Designing a minibinder for an Algoriphagus DUF5675 protein

A phenylalanine sits beside a proline on a loop of the target, a DUF5675 domain-containing protein from Algoriphagus, amid a mix of oily and polar side chains. The binder is a 71-residue helical miniprotein that meets this site with its first and third helices. All structures and binding outcomes here come from computation, not measurement.

Target sequence: MKVILDREYWPTSTHGTITINDKVICHTLESPVIPGCPKESCLPEGSYILVKEDQMPFLTLQKTNRGPFLGVICPQGQFRVDLPQTILPIHSIKSEGQGTNPQKAFSRLIQALGKAKSAQETFRLEIRSCPDKALNLACCEKIAWMD

Starting binder: SPVDEMNAVAEEIKALIRAGKFKKAKRVTRKGIKKIKRYAKKASGEEKTDLENLINYHNPLLWAADYKMNQ

Co-folded model of the target and the binder:
Amino acid sequence: MKVILDREYWPTSTHGTITINDKVICHTLESPVIPGCPKESCLPEGSYILVKEDQMPFLTLQKTNRGPFLGVICPQGQFRVDLPQTILPIHSIKSEGQGTNPQKAFSRLIQALGKAKSAQETFRLEIRSCPDKALNLACCEKIAWMD
Amino acid sequence: SPVDEMNAVAEEIKALIRAGKFKKAKRVTRKGIKKIKRYAKKASGEEKTDLENLINYHNPLLWAADYKMNQ
Repeated sequence: MKVILDREYWPTSTHGTITINDKVICHTLESPVIPGCPKESCLPEGSYILVKEDQMPFLTLQKTNRGPFLGVICPQGQFRVDLPQTILPIHSIKSEGQGTNPQKAFSRLIQALGKAKSAQETFRLEIRSCPDKALNLACCEKIAWMD
Repeated sequence: SPVDEMNAVAEEIKALIRAGKFKKAKRVTRKGIKKIKRYAKKASGEEKTDLENLINYHNPLLWAADYKMNQ
């Protein structure tokens, strides 16, 4: 199973698309890159372990099978000082930094990862910059919210 | 070891959440975070780093218990 988050960086947000085996599952919102402020920025690009816990309302991102725990994919992606960096799944983009229906997007992502064979399952997630596969907003003049 | 103890507490919290015991899960998680912080103050090197990273594992569990309790 190939899980990829393709990103496009904007001044106030990081936009993305999650694909599983080359199928688009949902879009995402994250914090922007804030120079000099890694704890307030989106997670660095690279490979992560995505952890699905049975009956948990979030997915965790960790660097290795033993941690550290670095981020969450969570359908209530309000920034909280007591949560690690958050990736908000969204159904559709509304404007820079805003999307719709995160619960629907999260449910679709959970279903696409499949039923847990145990209380915990892990997947490899690649996070990379690829505007063409994210939303390609810089090359698209038809999106009304860019007005 | 403190790391092993606090990993076992995380498993207890997940079991409480799965059992629908959200108020107890919140209480156990809050106490667990306080205990991890106390252990981390006394620790050094890799053990301190491991304990501090366990807070990042427990904080989402506290959020999850609260979220599910209010659904």

Every edit is to the binder. Each variant is built from and compared with the working design, the best one so far.

1. Binder Leu61, in helix 3, rests against target Phe58. What does Leu61Ala do? Result: The modelled interaction gets much weaker, and no reliable binding pose emerges. Alanine is probably too short to cover the aromatic ring as leucine does. The starting binder remains the working design.

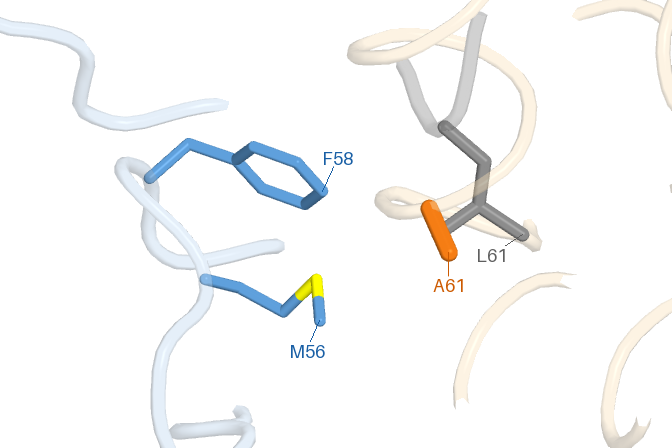
Leu61Ala, overlaid on the earlier pose near target Met56 and Phe58, with the old side chain gray, the new one orange and target residues blue. Dashes in these pictures mark polar contacts in a single prediction; the text counts only contacts that most of the models share.

2. Binder Lys37, in helix 2, has no lasting target contact, and Asn59, in helix 3, grazes target Leu83. How do Lys37Glu and Asn59His fare together? Result: Predicted binding is improved, and both edits enter the working design. Neither new residue touches the target consistently, so the contacts do not explain the gain.

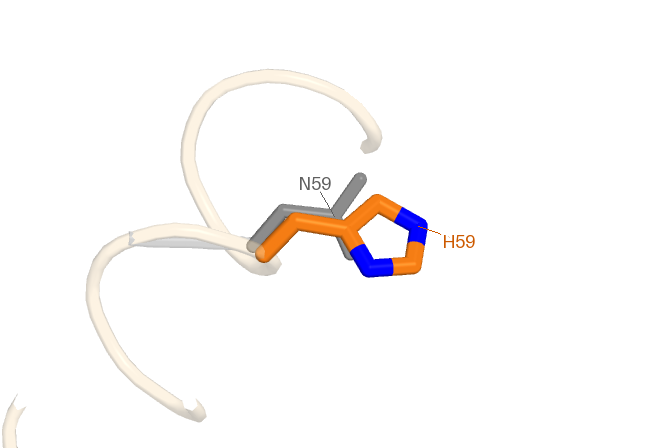
Asn59His, with the old binder overlaid on the new pose and no target residue near enough to draw.

3. In helix 3, binder Tyr57 hydrogen-bonds to target Glu53 and touches Phe58, Thr60 and Phe69, while binder Ala64 lies against target Pro57 and Phe58. What follows from Tyr57Phe with Ala64Tyr? Result: The pair is expected to hurt and is dropped. Binder Phe57 touches only target Glu53, and binder Tyr64 adds target Cys74. The pose shifts, and although new polar contacts form, binder Arg18 loses its bonds to target Glu53 and Asp54. The ring at 64 may force this movement, but the edits cannot be separated.

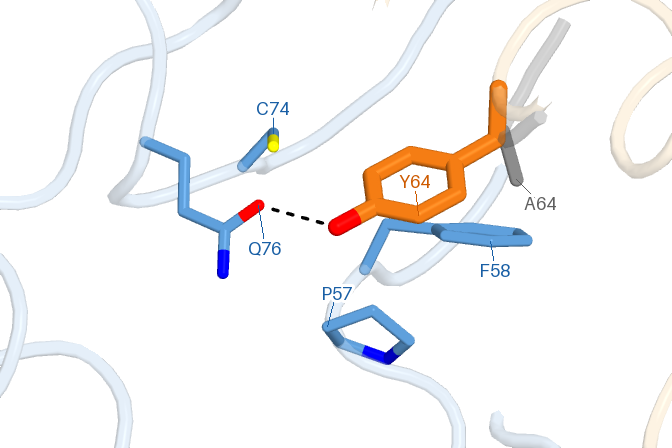
Ala64Tyr near target Pro57, Phe58, Cys74 and Gln76, with the old binder overlaid on the new pose.

4. Binder Ile36, in helix 2, makes no sustained contact with the target. Does Ile36Leu matter? Result: It is predicted to strengthen binding and is carried forward. Leu36 also stays off the target, though binder Lys68 now settles against target Pro57. Leucine generally suits helices better than isoleucine, so the benefit may come through the binder's own fold.

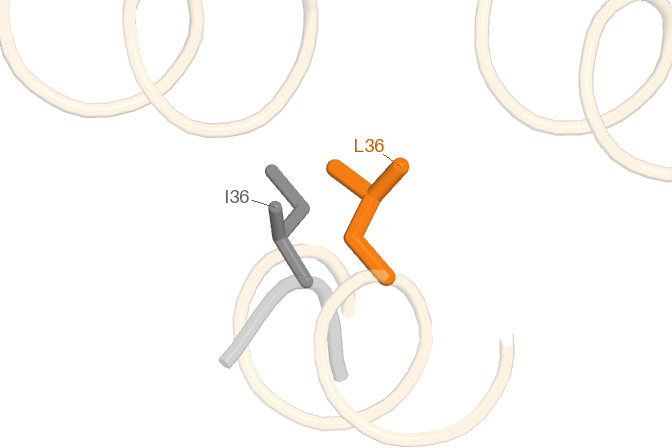
Ile36Leu, with no target residue close enough to show.

5. Binder Tyr57 hydrogen-bonds to target Glu53 and touches Phe69. Binder Lys68, late in helix 3, bonds to the backbone of target Gln55 and touches Pro57. What happens with Tyr57Leu and Lys68Leu? Result: Predicted binding is essentially unchanged, and the working design stays. Binder Leu57 still meets target Phe69, while binder Leu68 only brushes target Gln55 and Pro57. The lost hydrogen bonds seem dispensable, unless the edits offset each other.

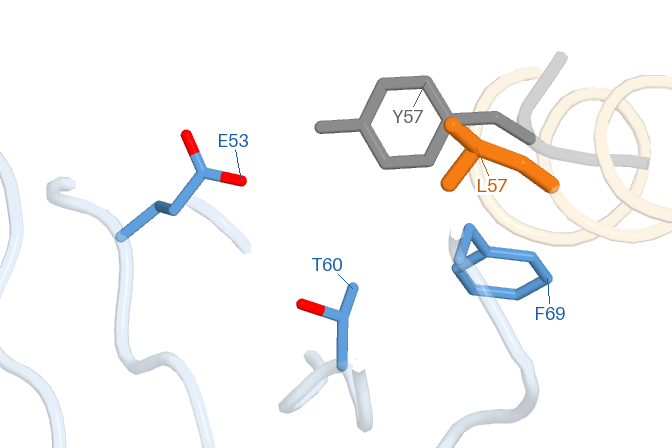
Tyr57Leu beside target Glu53, Thr60 and Phe69.

6. Binder Arg18, in helix 1, forms a salt bridge with target Glu53, bonds to the Asp54 backbone and lies along Gln55 and Met56. What is the effect of Arg18Gly? Result: The modelled interaction gets weaker, so arginine stays. Glycine hardly reaches target Gln55 and Met56, and binder Tyr57 loses its bond to target Glu53. The likely cost is the long, charged side chain, though glycine can also loosen a helix.

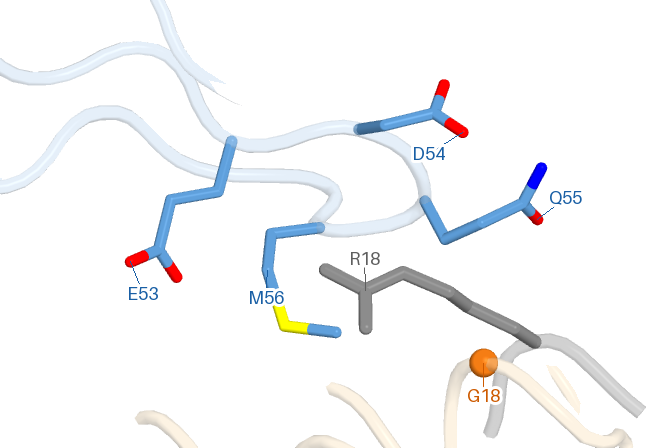
Arg18Gly beside target Glu53, Asp54, Gln55 and Met56.

7. Binder Lys14, in helix 1, pairs its charge with target Glu53 and leans on Met56, while binder Arg30, in helix 2, has no regular target contact. How do Lys14Arg and Arg30Leu perform? Result: They are expected to reduce affinity, and neither is kept. Binder Arg14 retains these partners and adds target Phe69, and binder Leu30 stays clear. However, binder Arg18 loses target Asp54 and Met56. The bulkier arginine may crowd its neighbor, although Arg30Leu could also be responsible.

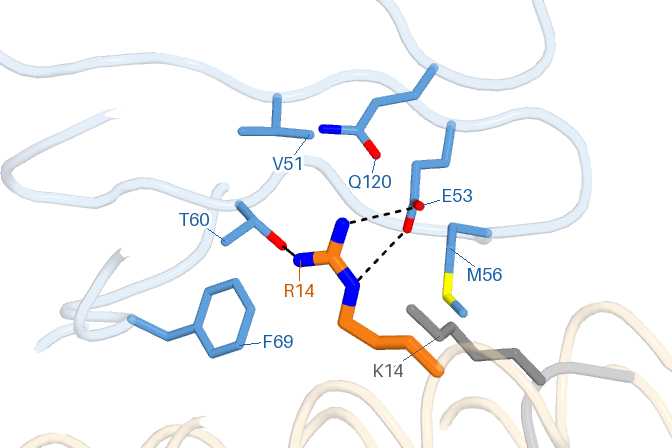
Lys14Arg with nearby target residues including Glu53, Met56 and Phe69.

8. Binder Arg18 engages the target from Glu53 to Met56, and binder Leu61 touches target Phe58. What comes of Arg18Leu with Leu61Val? Result: Predicted binding is sharply reduced, with no dependable pose, and the pair is discarded. Leucine cannot make arginine's polar bonds, and valine has less reach than leucine. Either could contribute, since both positions have already proved sensitive alone.

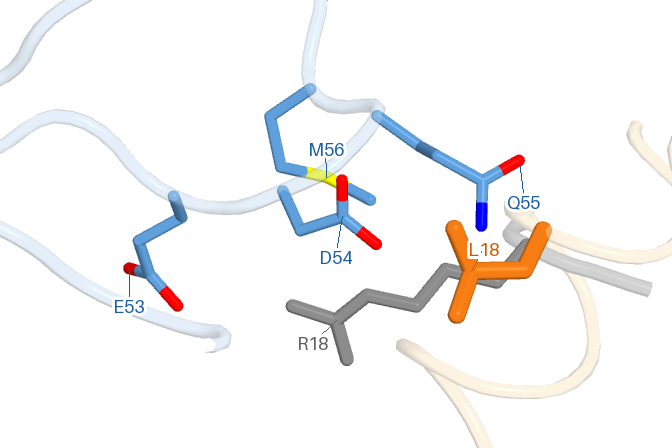
Arg18Leu, overlaid on the earlier pose near target Glu53, Asp54, Gln55 and Met56.

9. Binder Pro60, in helix 3, sits among target Phe58, Phe69, Val72 and Phe79. Binder Lys68 touches target Pro57 and bonds to the Gln55 backbone. What do Pro60Leu and Lys68Leu bring? Result: The modelled interaction gets stronger, and both join the working design. Binder Leu60 contacts target Phe58, Phe69, Val72 and Leu83, while binder Leu68 keeps only target Pro57. Leucine plausibly fits the oily pocket at 60 and regularizes the helix, but neither edit is tested alone.

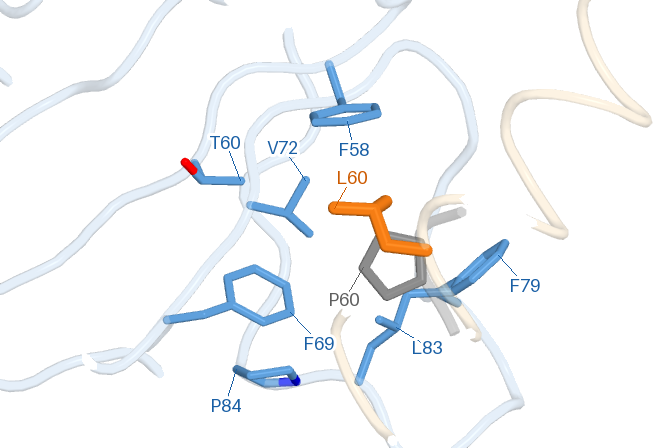
Pro60Leu among target residues including Phe58, Phe69, Val72, Phe79 and Leu83.

10. Binder Ala64 nestles against target Pro57 and Phe58. What does Ala64Val change? Result: It is predicted to weaken binding greatly, so alanine stays. Valine touches the same residues, but binder Trp63 loses both, and binder Glu11 comes close to the like charge of target Glu53. The branched side chain probably wedges the helix away from the loop.

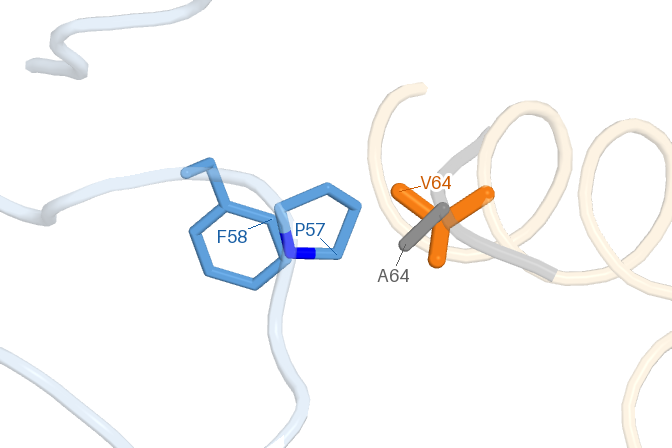
Ala64Val against target Pro57 and Phe58.

11. Binder Arg18 now bonds to the target Asp54 backbone and touches Gln55 and Met56. Binder Leu60 meets target Phe58, Phe69, Val72 and Leu83. How do Arg18Met and Leu60Phe compare? Result: They are expected to hurt badly and are set aside. Binder Met18 keeps only target Met56. Binder Phe60 keeps leucine's partners, but binder Asn53 and Asn56 lose their hold on target Phe69. The ring may overfill the pocket, the lost backbone bond may matter, or both.

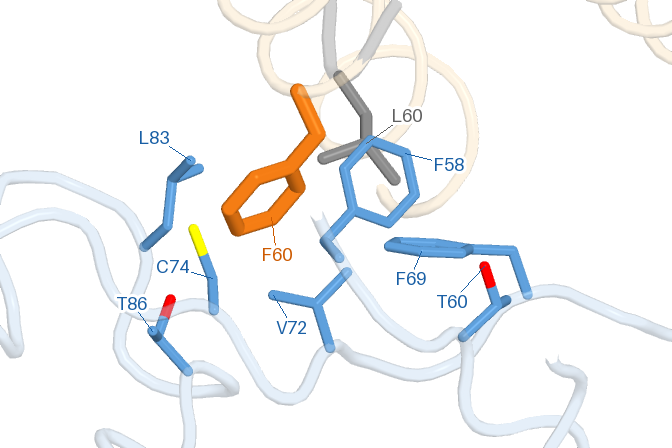
Leu60Phe among target residues including Phe58, Phe69, Val72 and Leu83.

12. Binder Tyr67, in helix 3, touches target Pro57 and Pro75 and hydrogen-bonds to Gln103. What is the effect of Tyr67Phe? Result: Predicted binding stays about level, and tyrosine is retained. Phenylalanine still touches the prolines and Gln103, which suggests that the hydroxyl adds little to what the ring provides.

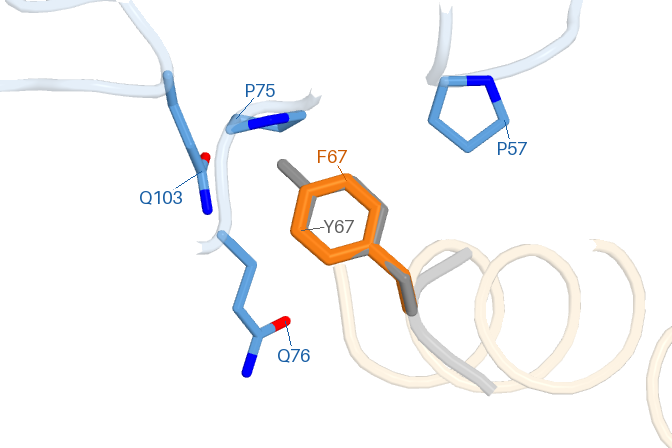
Tyr67Phe near target Pro57, Pro75, Gln76 and Gln103.

13. Binder His59 just brushes target Leu83. What happens when His59Asn restores the original residue? Result: The modelled interaction is much the same, and histidine remains. Asparagine only skims target Asp82 and Leu83. This edge position seems tolerant, hinting that Lys37Glu supplied the gain in variant 2, although the design has changed since.

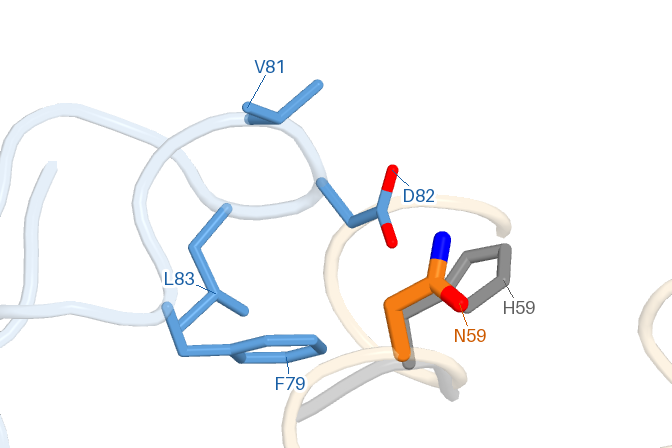
His59Asn near target Phe79, Val81, Asp82 and Leu83.

14. Binder Trp63, in helix 3, spreads over target Pro57, Phe58, Cys74, Gln76 and Phe79 and hydrogen-bonds to Gln76. How does Trp63Arg fare? Result: Predicted binding is greatly reduced, so tryptophan stays. Arginine keeps target Phe79 and gains a salt bridge with Asp82, but leaves the other partners. An exposed charge pair apparently cannot replace a broad ring covering a largely nonpolar surface.

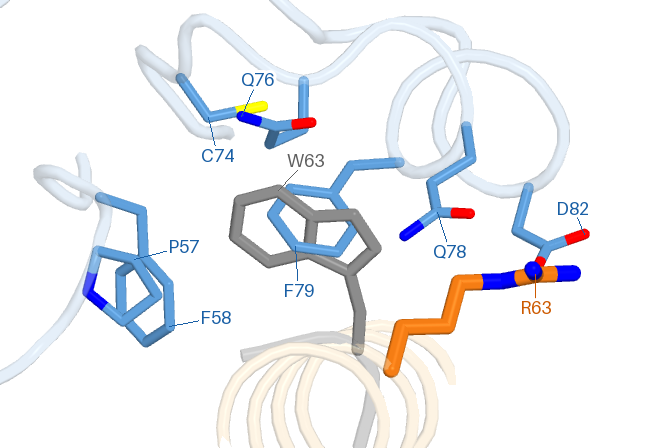
Trp63Arg with target residues including Pro57, Phe58, Cys74, Gln76, Phe79 and Asp82.

15. Binder Leu60 lies among target Phe58, Phe69, Val72 and Leu83. What does Leu60Met do? Result: It is predicted to weaken binding and is not adopted. Methionine gives up target Leu83 and reaches Thr60 and Phe79. The contacts alone do not explain the decline, but leucine's compact, less flexible shape may fit better.

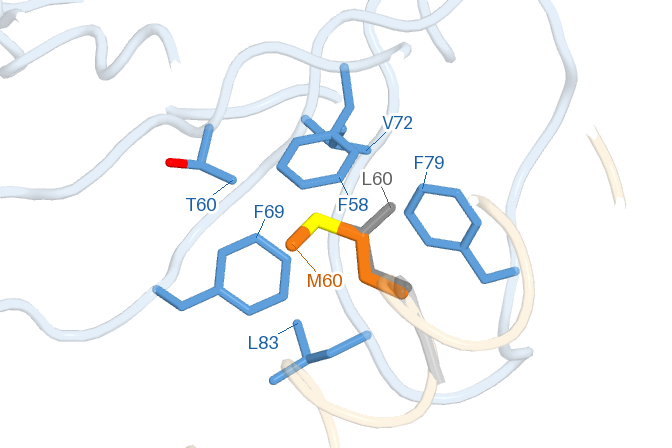
Leu60Met among target Phe58, Thr60, Phe69, Val72, Phe79 and Leu83.

16. Binder Leu60 occupies that same pocket, and binder Trp63 spans the target from Pro57 to Phe79. What follows from Leu60Met with Trp63Glu? Result: The modelled interaction gets far weaker, and the working design stands. Binder Met60 meets target Phe58, Val72 and Phe79. Binder Glu63 keeps only target Phe79 and forms a salt bridge with Arg80, while binder Arg18 loses its usual partners. Leu60Met alone costs less, so removing tryptophan probably accounts for the extra damage.

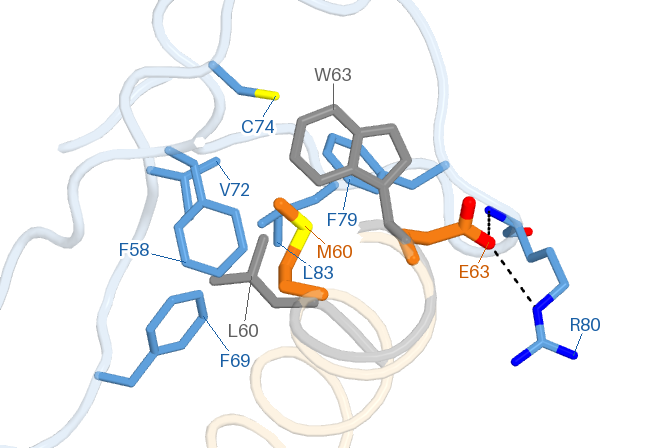
Leu60Met and Trp63Glu with target residues including Phe58, Val72, Phe79 and Arg80.

17. Binder Ala64 sits against target Pro57 and Phe58. What comes of Ala64Asp? Result: It is expected to reduce affinity severely, and no trustworthy pose is found, so alanine is kept. Aspartate would probably bury an unpaired charge in a tight, oily spot.

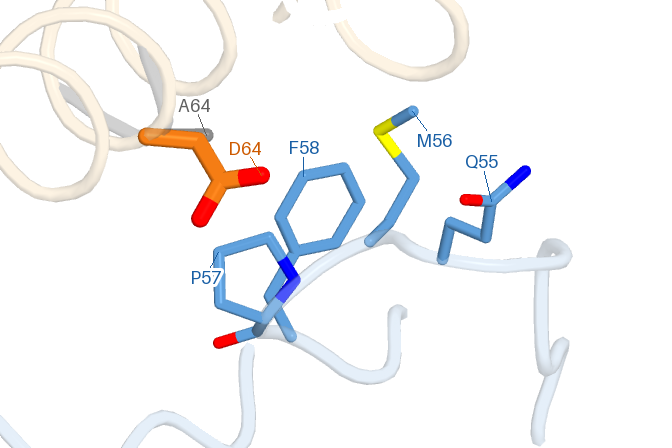
Ala64Asp, overlaid on the earlier pose near target Gln55, Met56, Pro57 and Phe58.

The best design overall is variant 9, carrying Ile36Leu, Lys37Glu, Asn59His, Pro60Leu and Lys68Leu. Its predicted binding is much stronger than the starting binder's, and its interface is modelled with confidence.

Final binder: SPVDEMNAVAEEIKALIRAGKFKKAKRVTRKGIKKLERYAKKASGEEKTDLENLINYHHLLLWAADYLMNQ

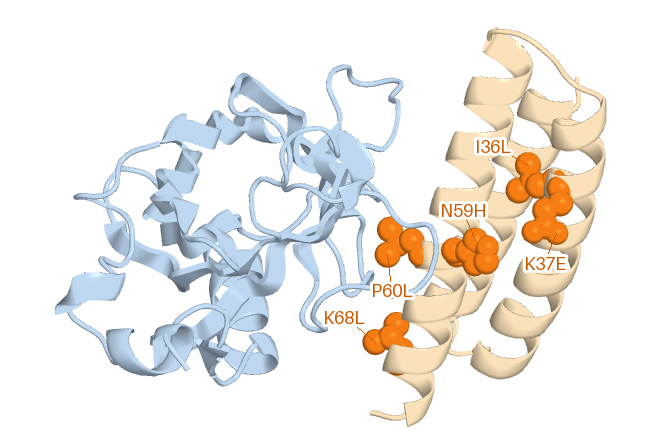
The whole final complex, with the target pale blue, the binder pale orange and side chains that differ from the start as orange spheres.

The predictions favor a binder whose third helix fits closely around target Pro57 and Phe58. They prefer leucine at binder position 60 for the pocket extending to target Phe69, Val72 and Leu83, leucine at 61 against target Phe58, a broad tryptophan at 63 and a small alanine at 64. Either tyrosine or phenylalanine serves at binder position 67, and 59 appears tolerant.

On helix 1, they favor keeping binder Lys14 beside target Glu53 and binder Arg18 along target Asp54 to Met56. Away from the interface, binder Leu36 is expected to help, and Glu37 may too. The changes they disfavor are shortening binder Leu61, stripping Arg18's side chain, swapping Leu60 for methionine, putting a larger or charged residue at 64, and trading Trp63 for a salt bridge.